Interviewer: What surface does this 92-residue minibinder cover on its target, a C_GCAxxG_C_C family protein from Desulfuromonadales?

Designer: Helices and loops, with a hydrophobic patch bordered by charged side chains. No binder here has been made or tested; structures and outcomes alike are computed.

Interviewer: The target sequence is: MPTKKALSAYRSGKQNCAQSLYSGFQELLQLPGEIIESARKLGGGKAEEGRCGALHAALDLSQREETKEQLRSSFERRAGSQQCREIRNRKLLNCTECVELAAQVLSRNEHSHDEEE

The starting binder is: SLLMRLKTAMRQYRRVKRRMRSGRPSRKQRQEALRLRIYIRFLKRELLEEMEKRTGKKYKKLKKAIQEGPEEEEDAINRMTYRLVKRFYENQ

Computed backbone of the complex, before any changes:
Amino acid sequence: MPTKKALSAYRSGKQNCAQSLYSGFQELLQLPGEIIESARKLGGGKAEEGRCGALHAALDLSQREETKEQLRSSFERRAGSQQCREIRNRKLLNCTECVELAAQVLSRNEHSHDEEE
Amino acid sequence: SLLMRLKTAMRQYRRVKRRMRSGRPSRKQRQEALRLRIYIRFLKRELLEEMEKRTGKKYKKLKKAIQEGPEEEEDAINRMTYRLVKRFYENQ
């Protein structure tokens, strides 16, 4: 559900990949809208150290160190880098696929113990 | 104000964490703690970025610690950040 919401937000063309990640989890985590709006400034590799905006947002939303490590390693393995410029240069995943990857890892790892309603 | 919201959120977070230590945390308690952590991190980032804009000074190491620091250092980072930001805004 969060992954589908994140993809829908990104595909709308109105949100960058960081905003889309926060939007995907907004209902589940009761995120204030100002977090999503502020994430506009994270697009285009403007996150710290040029990090992919979707990865940045997912790291921010993760609680467990294991989840953070899975996010980083998944991006290294599947996107070829954690940095937006490198990901775009390598073309292993496009931006939509990065949003999907980040949301899936976050959902899978952070919900494994909390599958109740 | 962002500073007052940070103070309030930090107080709420400490209160939630205390309740969670007294028994096995419920899902609702864990979700509330997570929401507060995310919100506190957001407020710290916003306040630090405003300080950077006004002063020209950069807080790269602190911002990285806020984003990526281990959970056991979280309270220390929260207190340090709050004290830093409070001093700045009280001296305006």

Each design edits the reference, the best binder so far. Take R to M at position 35 and E to K at position 68. Binder R35 rests on target L29 and Q30, and E68 pairs with target R51. Would this design be preferred?

Designer: No, neither is predicted to bind better. Methionine only grazes the target and the salt bridge goes, suggesting that neither original contact is decisive.

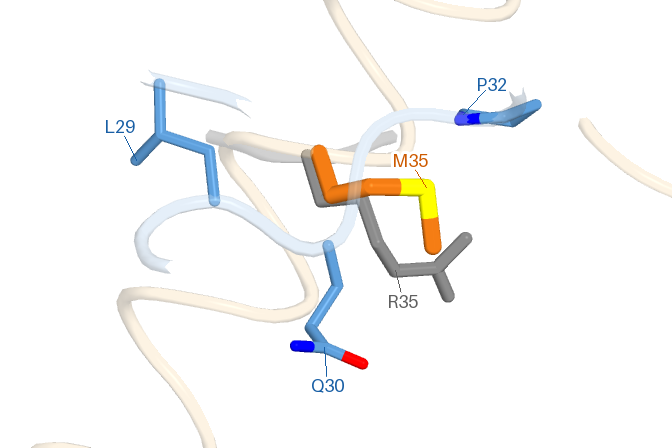
R to M at position 35 near target L29, Q30 and P32, with old side chains gray, new ones orange and target residues blue. Dashes in these pictures mark polar contacts in a single prediction; the description keeps to bonds found in a majority of the models.

Interviewer: Rate I to R at position 38, Y to T at 39, K to H at 63 and Q to S at 67. Binder I38 meets target L31 and L61, Y39 meets P32, and the others contribute little contact.

Designer: Most likely null for predicted affinity. The binder shifts, putting arginine against target L29 while threonine keeps P32. Repositioning may accommodate the edits.

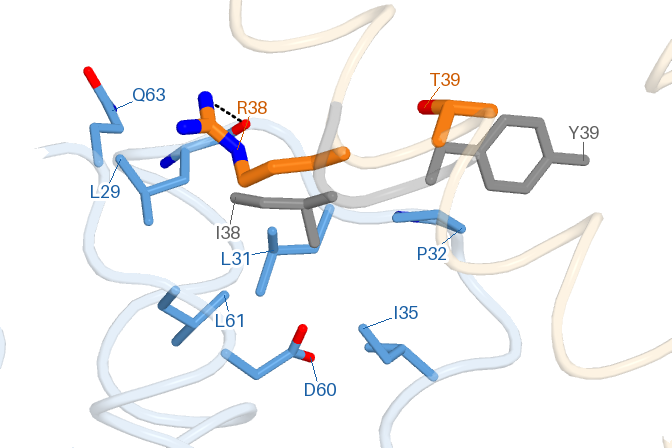
I to R at position 38 and Y to T at 39, near target L29, L31, P32 and L61.

Interviewer: How would I to V at position 38 alone change engagement, given those contacts with target L31 and L61?

Designer: It strengthens predicted engagement and becomes the reference. Valine keeps L61, while binder L34 gains L61 and binder R30 and R37 hydrogen-bond to target Q63 and S62. The smaller side chain probably lets the second helix settle closer.

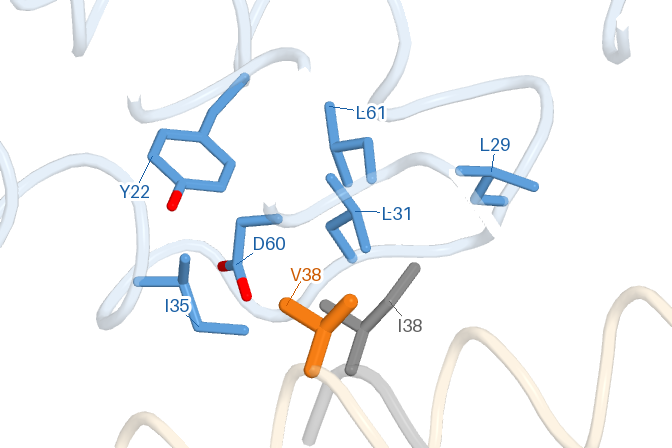
I to V at position 38, near target L31 and L61.

Interviewer: Do R to L at position 5 and L to E at 34 improve or spoil binding? Binder R5 pairs with target E34; binder L34 touches target L29, L61 and Q63.

Designer: They tend to spoil predicted binding. The salt bridge disappears, the binder shifts, and glutamate keeps only Q63. A charge probably suits those target leucines poorly.

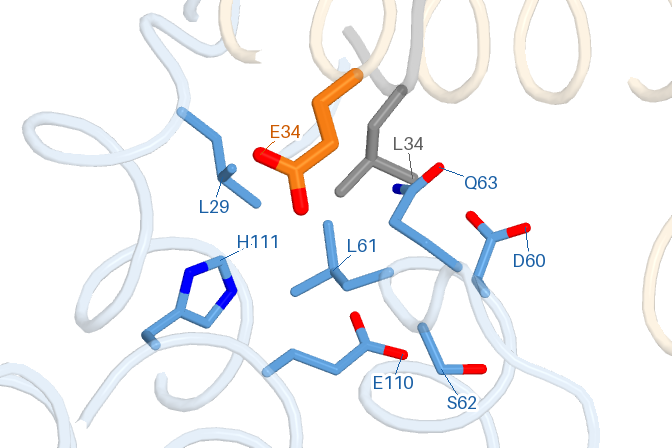
L to E at position 34, near target L29, L61 and Q63.

Interviewer: Do R to K at position 37 and I to K at 66 weaken the interaction? Binder R37 bonds to the target's S62 backbone and touches Q63; I66 has no stable partner.

Designer: Yes, greatly, in the prediction. Neither lysine holds the target, and the binder's third helix loses its links to target E49, R51 and H56. A charge at 66 may disturb that helix, though the edits aren't separated.

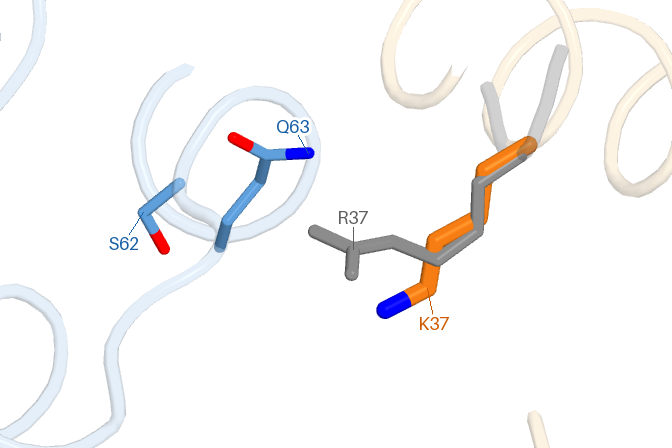
R to K at position 37, near target S62 and Q63.

Interviewer: Would Q to Y at position 31, R to V at 35, R to S at 37 and R to Y at 45 be preferred? The originals touch target L29, Q30, S62 with Q63, and, faintly, E48, respectively.

Designer: No, the reference is predicted to bind better. Binder Y31 adds target L28 and H111, but S37 loses contact and binder E46 loses target S38. Perhaps the losses outweigh the gains.

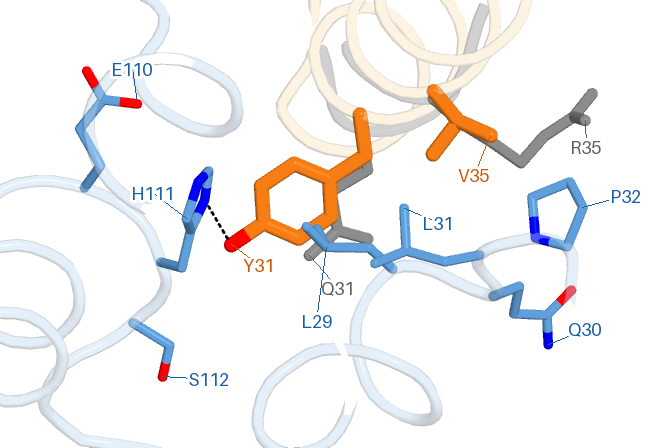
Q to Y at position 31 and R to V at 35, near target L29, Q30 and H111.

Interviewer: Rate R to E at position 37, R to Q at 41, E to K at 46 and E to Q at 49. The arginines hold target S62 and D60; both glutamates pair with target K41.

Designer: Strongly negative for predicted affinity, most likely. No reliable complex emerges. Removing or reversing these charges plausibly destroys the electrostatic match.

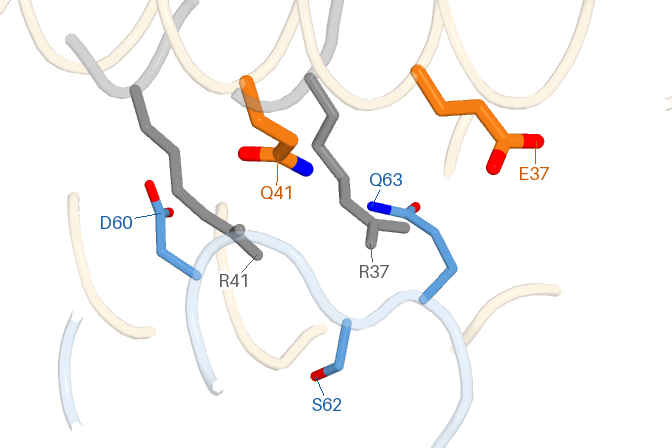
R to E at position 37 and R to Q at 41, near target D60, S62 and Q63.

Interviewer: How would R to N at position 35, R to H at 37 and K to Y at 63 change engagement? They currently touch target Q30, S62 with Q63, and, lightly, E48.

Designer: Predicted engagement weakens sharply. Asparagine bonds to the target's L29 backbone, but histidine only skims the surface and tyrosine finds no partner. Binder R30 and R41 lose hydrogen bonds to target Q63 and D60, which may explain it.

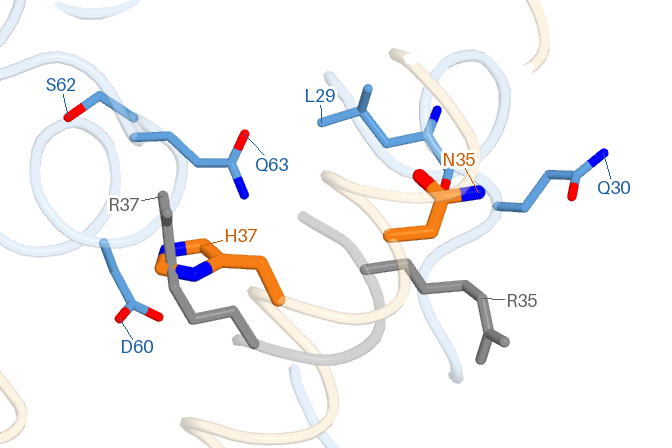
R to N at position 35 and R to H at 37, near target L29, S62 and Q63.

Interviewer: Do R to A at position 30, L to N at 34 and K to Q at 64 help or hurt? Binder R30 bonds to target Q63, L34 covers target L29 and L61, and K64 pairs with target E49.

Designer: They tend to hurt predicted binding badly. The hydrogen bond and salt bridge go, and asparagine, like glutamate earlier, leaves both leucines. That suggests position 34 needs hydrophobic character.

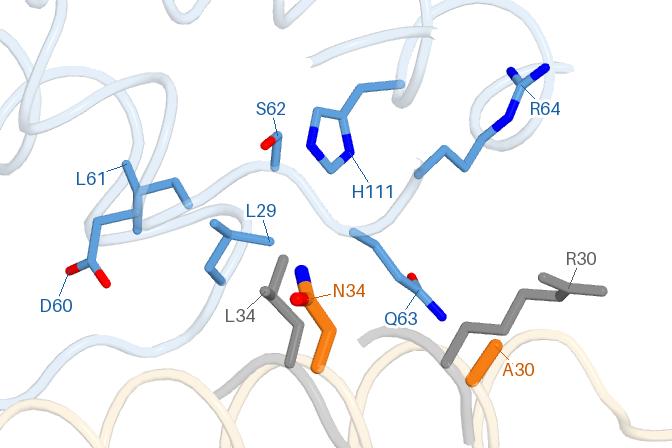
L to N at position 34 and R to A at 30, near target L29, L61 and Q63.

Interviewer: Does F to I at position 42 weaken the interaction? The ring lies on target E34, I35 and S38.

Designer: Yes, the modelled interaction weakens. Isoleucine trades target S38 for P32, and salt bridges to target E34 and E49 disappear. A flat ring probably covers this helix better than a branched chain.

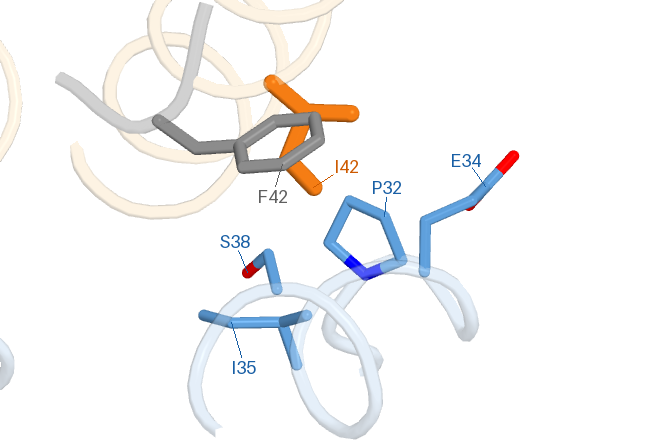
F to I at position 42, near target P32, E34, I35 and S38.

Interviewer: Would R to Y at both positions 27 and 45 be preferred? Binder R27 brushes target E115 and E117, and R45 brushes E48.

Designer: No, predicted binding favors the reference. Y27 reaches target D114, while Y45 has no lasting contact. Positive charge near these acids may help even without close pairing.

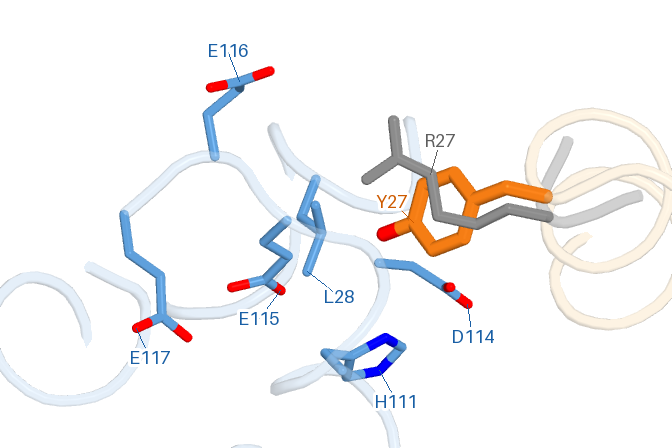
R to Y at position 27, near target D114, E115 and E117.

Interviewer: Rate R to H at position 27, R to F at 35, F to S at 42 and R to M at 45. The arginines lie by target E115, Q30 and E48; the ring covers target E34, I35 and S38.

Designer: Most likely very negative for predicted affinity, with no dependable placement of the binder. Losing the ring along with several positive charges may remove too much.

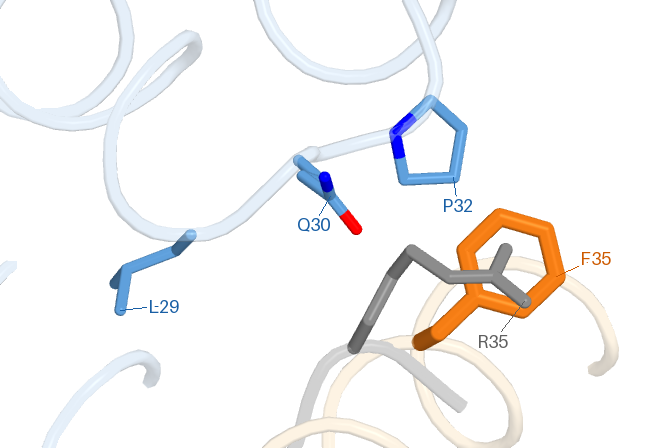
R to F at position 35, near target L29, Q30 and P32.

Interviewer: How would R to D at position 41, F to Y at 42 and K to S at 63 change engagement? Binder R41 pairs with target D60, F42 has those same partners, and K63 grazes target E48.

Designer: Predicted engagement weakens. Tyrosine preserves the ring's contacts, but aspartate faces target D60. Repulsion is the likely cost, although binder R37 takes over the salt bridge.

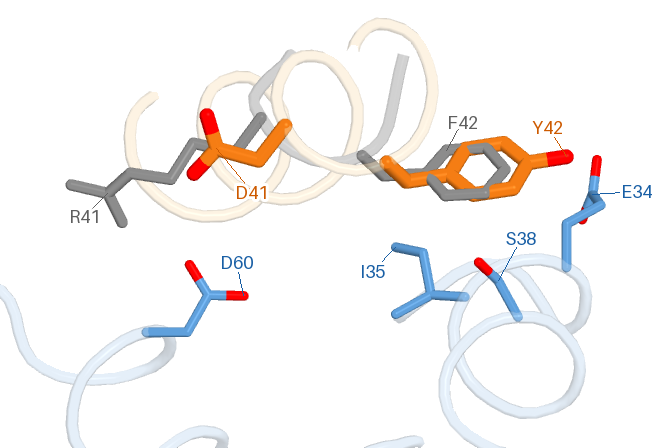
F to Y at position 42 and R to D at 41, near target E34, I35, S38 and D60.

Interviewer: Do R to K at position 27, Q to R at 31, F to Y at 42 and M to K at 80 improve or spoil binding? The originals respectively skim target E115, touch L29, cover E34, I35 and S38, and have no steady partner.

Designer: They tend to improve predicted binding, and all carry forward. Binder R31 spans target L28 and L29 and bonds to the S112 backbone, while Y42 keeps the ring's contacts. Arginine's reach may help, but no edit is isolated.

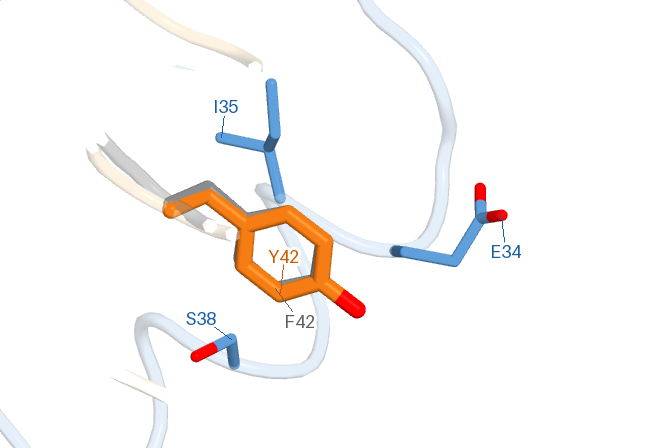
F to Y at position 42, near target E34, I35 and S38.

Interviewer: Do R to Q at position 30, L to F at 34 and Y to G at 42 weaken the interaction? Binder R30 holds target Q63, L34 touches L29, L61 and Q63, and Y42 lies across I35.

Designer: Yes, the predicted loss is large. Glutamine and glycine lose contact, while phenylalanine and binder R31 both miss target L29. Glycine probably leaves a gap and loosens the helix.

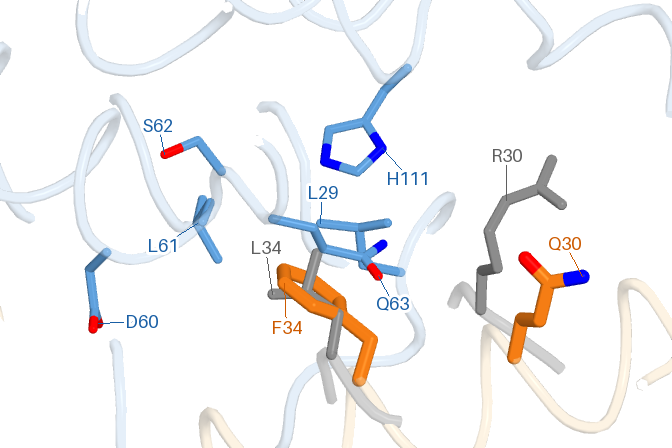
L to F at position 34 and R to Q at 30, near target L29, L61 and Q63.

Interviewer: Would R to L at position 31, R to N at 41, E to P at 46 and E to V at 49 be preferred? Binder R31 covers target L28 and L29, R41 pairs with D60, and both glutamates pair with target K41.

Designer: No, the reference is expected to bind far better. Leucine makes only glancing contact, asparagine merely hydrogen-bonds to D60, and target K41 loses both partners. Proline may also distort the helix.

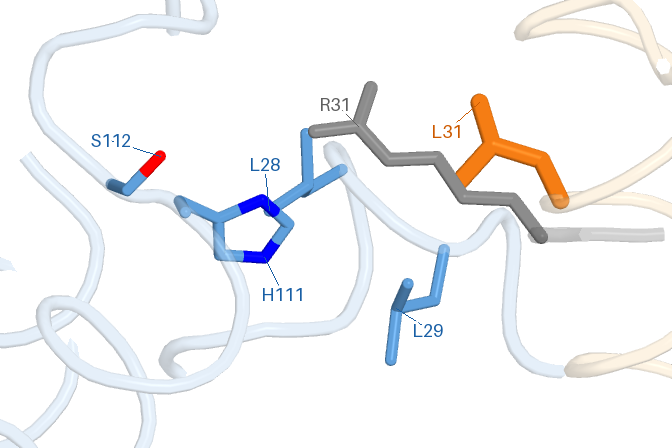
R to L at position 31, near target L28, L29 and S112.

Interviewer: Rate R to K at position 37, E to D at 49 and Q to M at 67. Binder R37 now only brushes target Q63, E49 pairs with target K41, and Q67 touches target H56.

Designer: Most likely positive for predicted affinity, so this becomes the reference. Aspartate keeps the salt bridge, methionine covers target H56 and D60, and binder R45 pairs with target E48. Those added contacts may explain the gain. K37 has no stable partner, so arginine there is evidently dispensable in this setting.

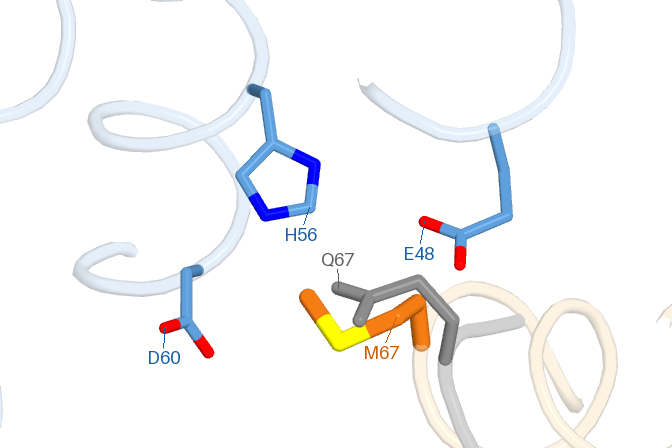
Q to M at position 67, near target E48, H56 and D60.

Interviewer: How would K to Q at position 44 and G to A at 69 change engagement? Neither consistently touches the target.

Designer: They strengthen predicted engagement and are kept. Neither new residue holds the target either, so contacts don't explain it. Alanine might stiffen the binder's loop.

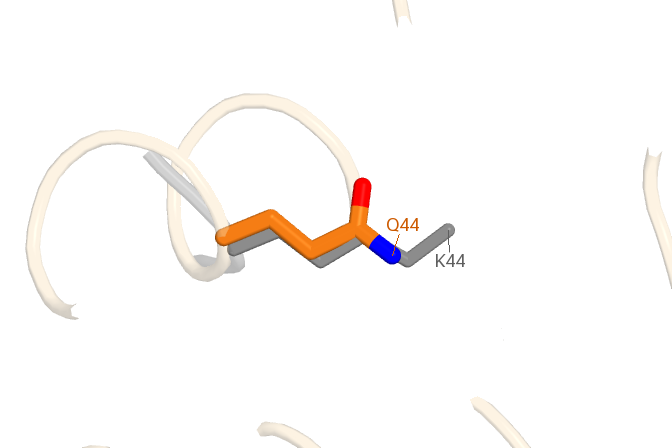
K to Q at position 44, with no target residue close enough to draw.

Interviewer: Which design is best overall?

Designer: That one, with a confidently modelled interface and far better predicted binding than the start: SLLMRLKTAMRQYRRVKRRMRSGRPSKKQRREALRLKVYIRYLQRELLDEMEKRTGKKYKKLKKAIMEAPEEEEDAINRKTYRLVKRFYENQ

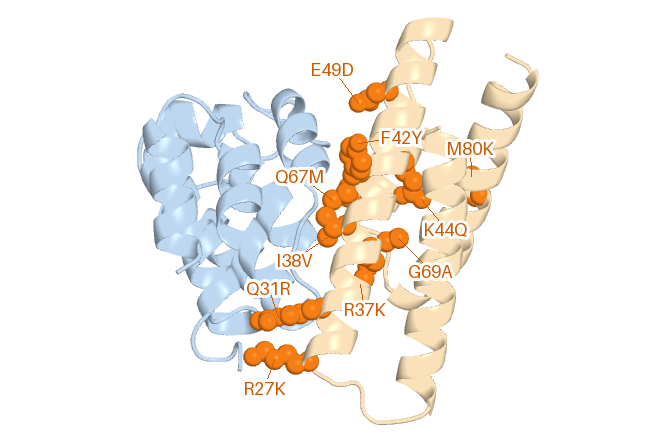
The final complex, with the target pale blue, the binder pale orange and side chains that differ from the start as orange spheres.

Interviewer: What does this target want from a binder?

Designer: The predictions favor a second helix with leucine at 34 and a small valine at 38 against target L29, I35 and L61, plus an aromatic ring at 42 over target E34, I35 and S38. Around these, they favor arginine at 41 and 45 for target D60 and E48, and acids at 46 and 49 for target K41. Binder R31 on target L28 and L29, and M67 on target H56, belong to favorable combinations.

They disfavor polar residues at 34, losing the ring at 42, an acid facing target D60, and stripping target K41 of its partners. Most of these lessons come from grouped edits; only valine at 38 and isoleucine at 42 are compared singly.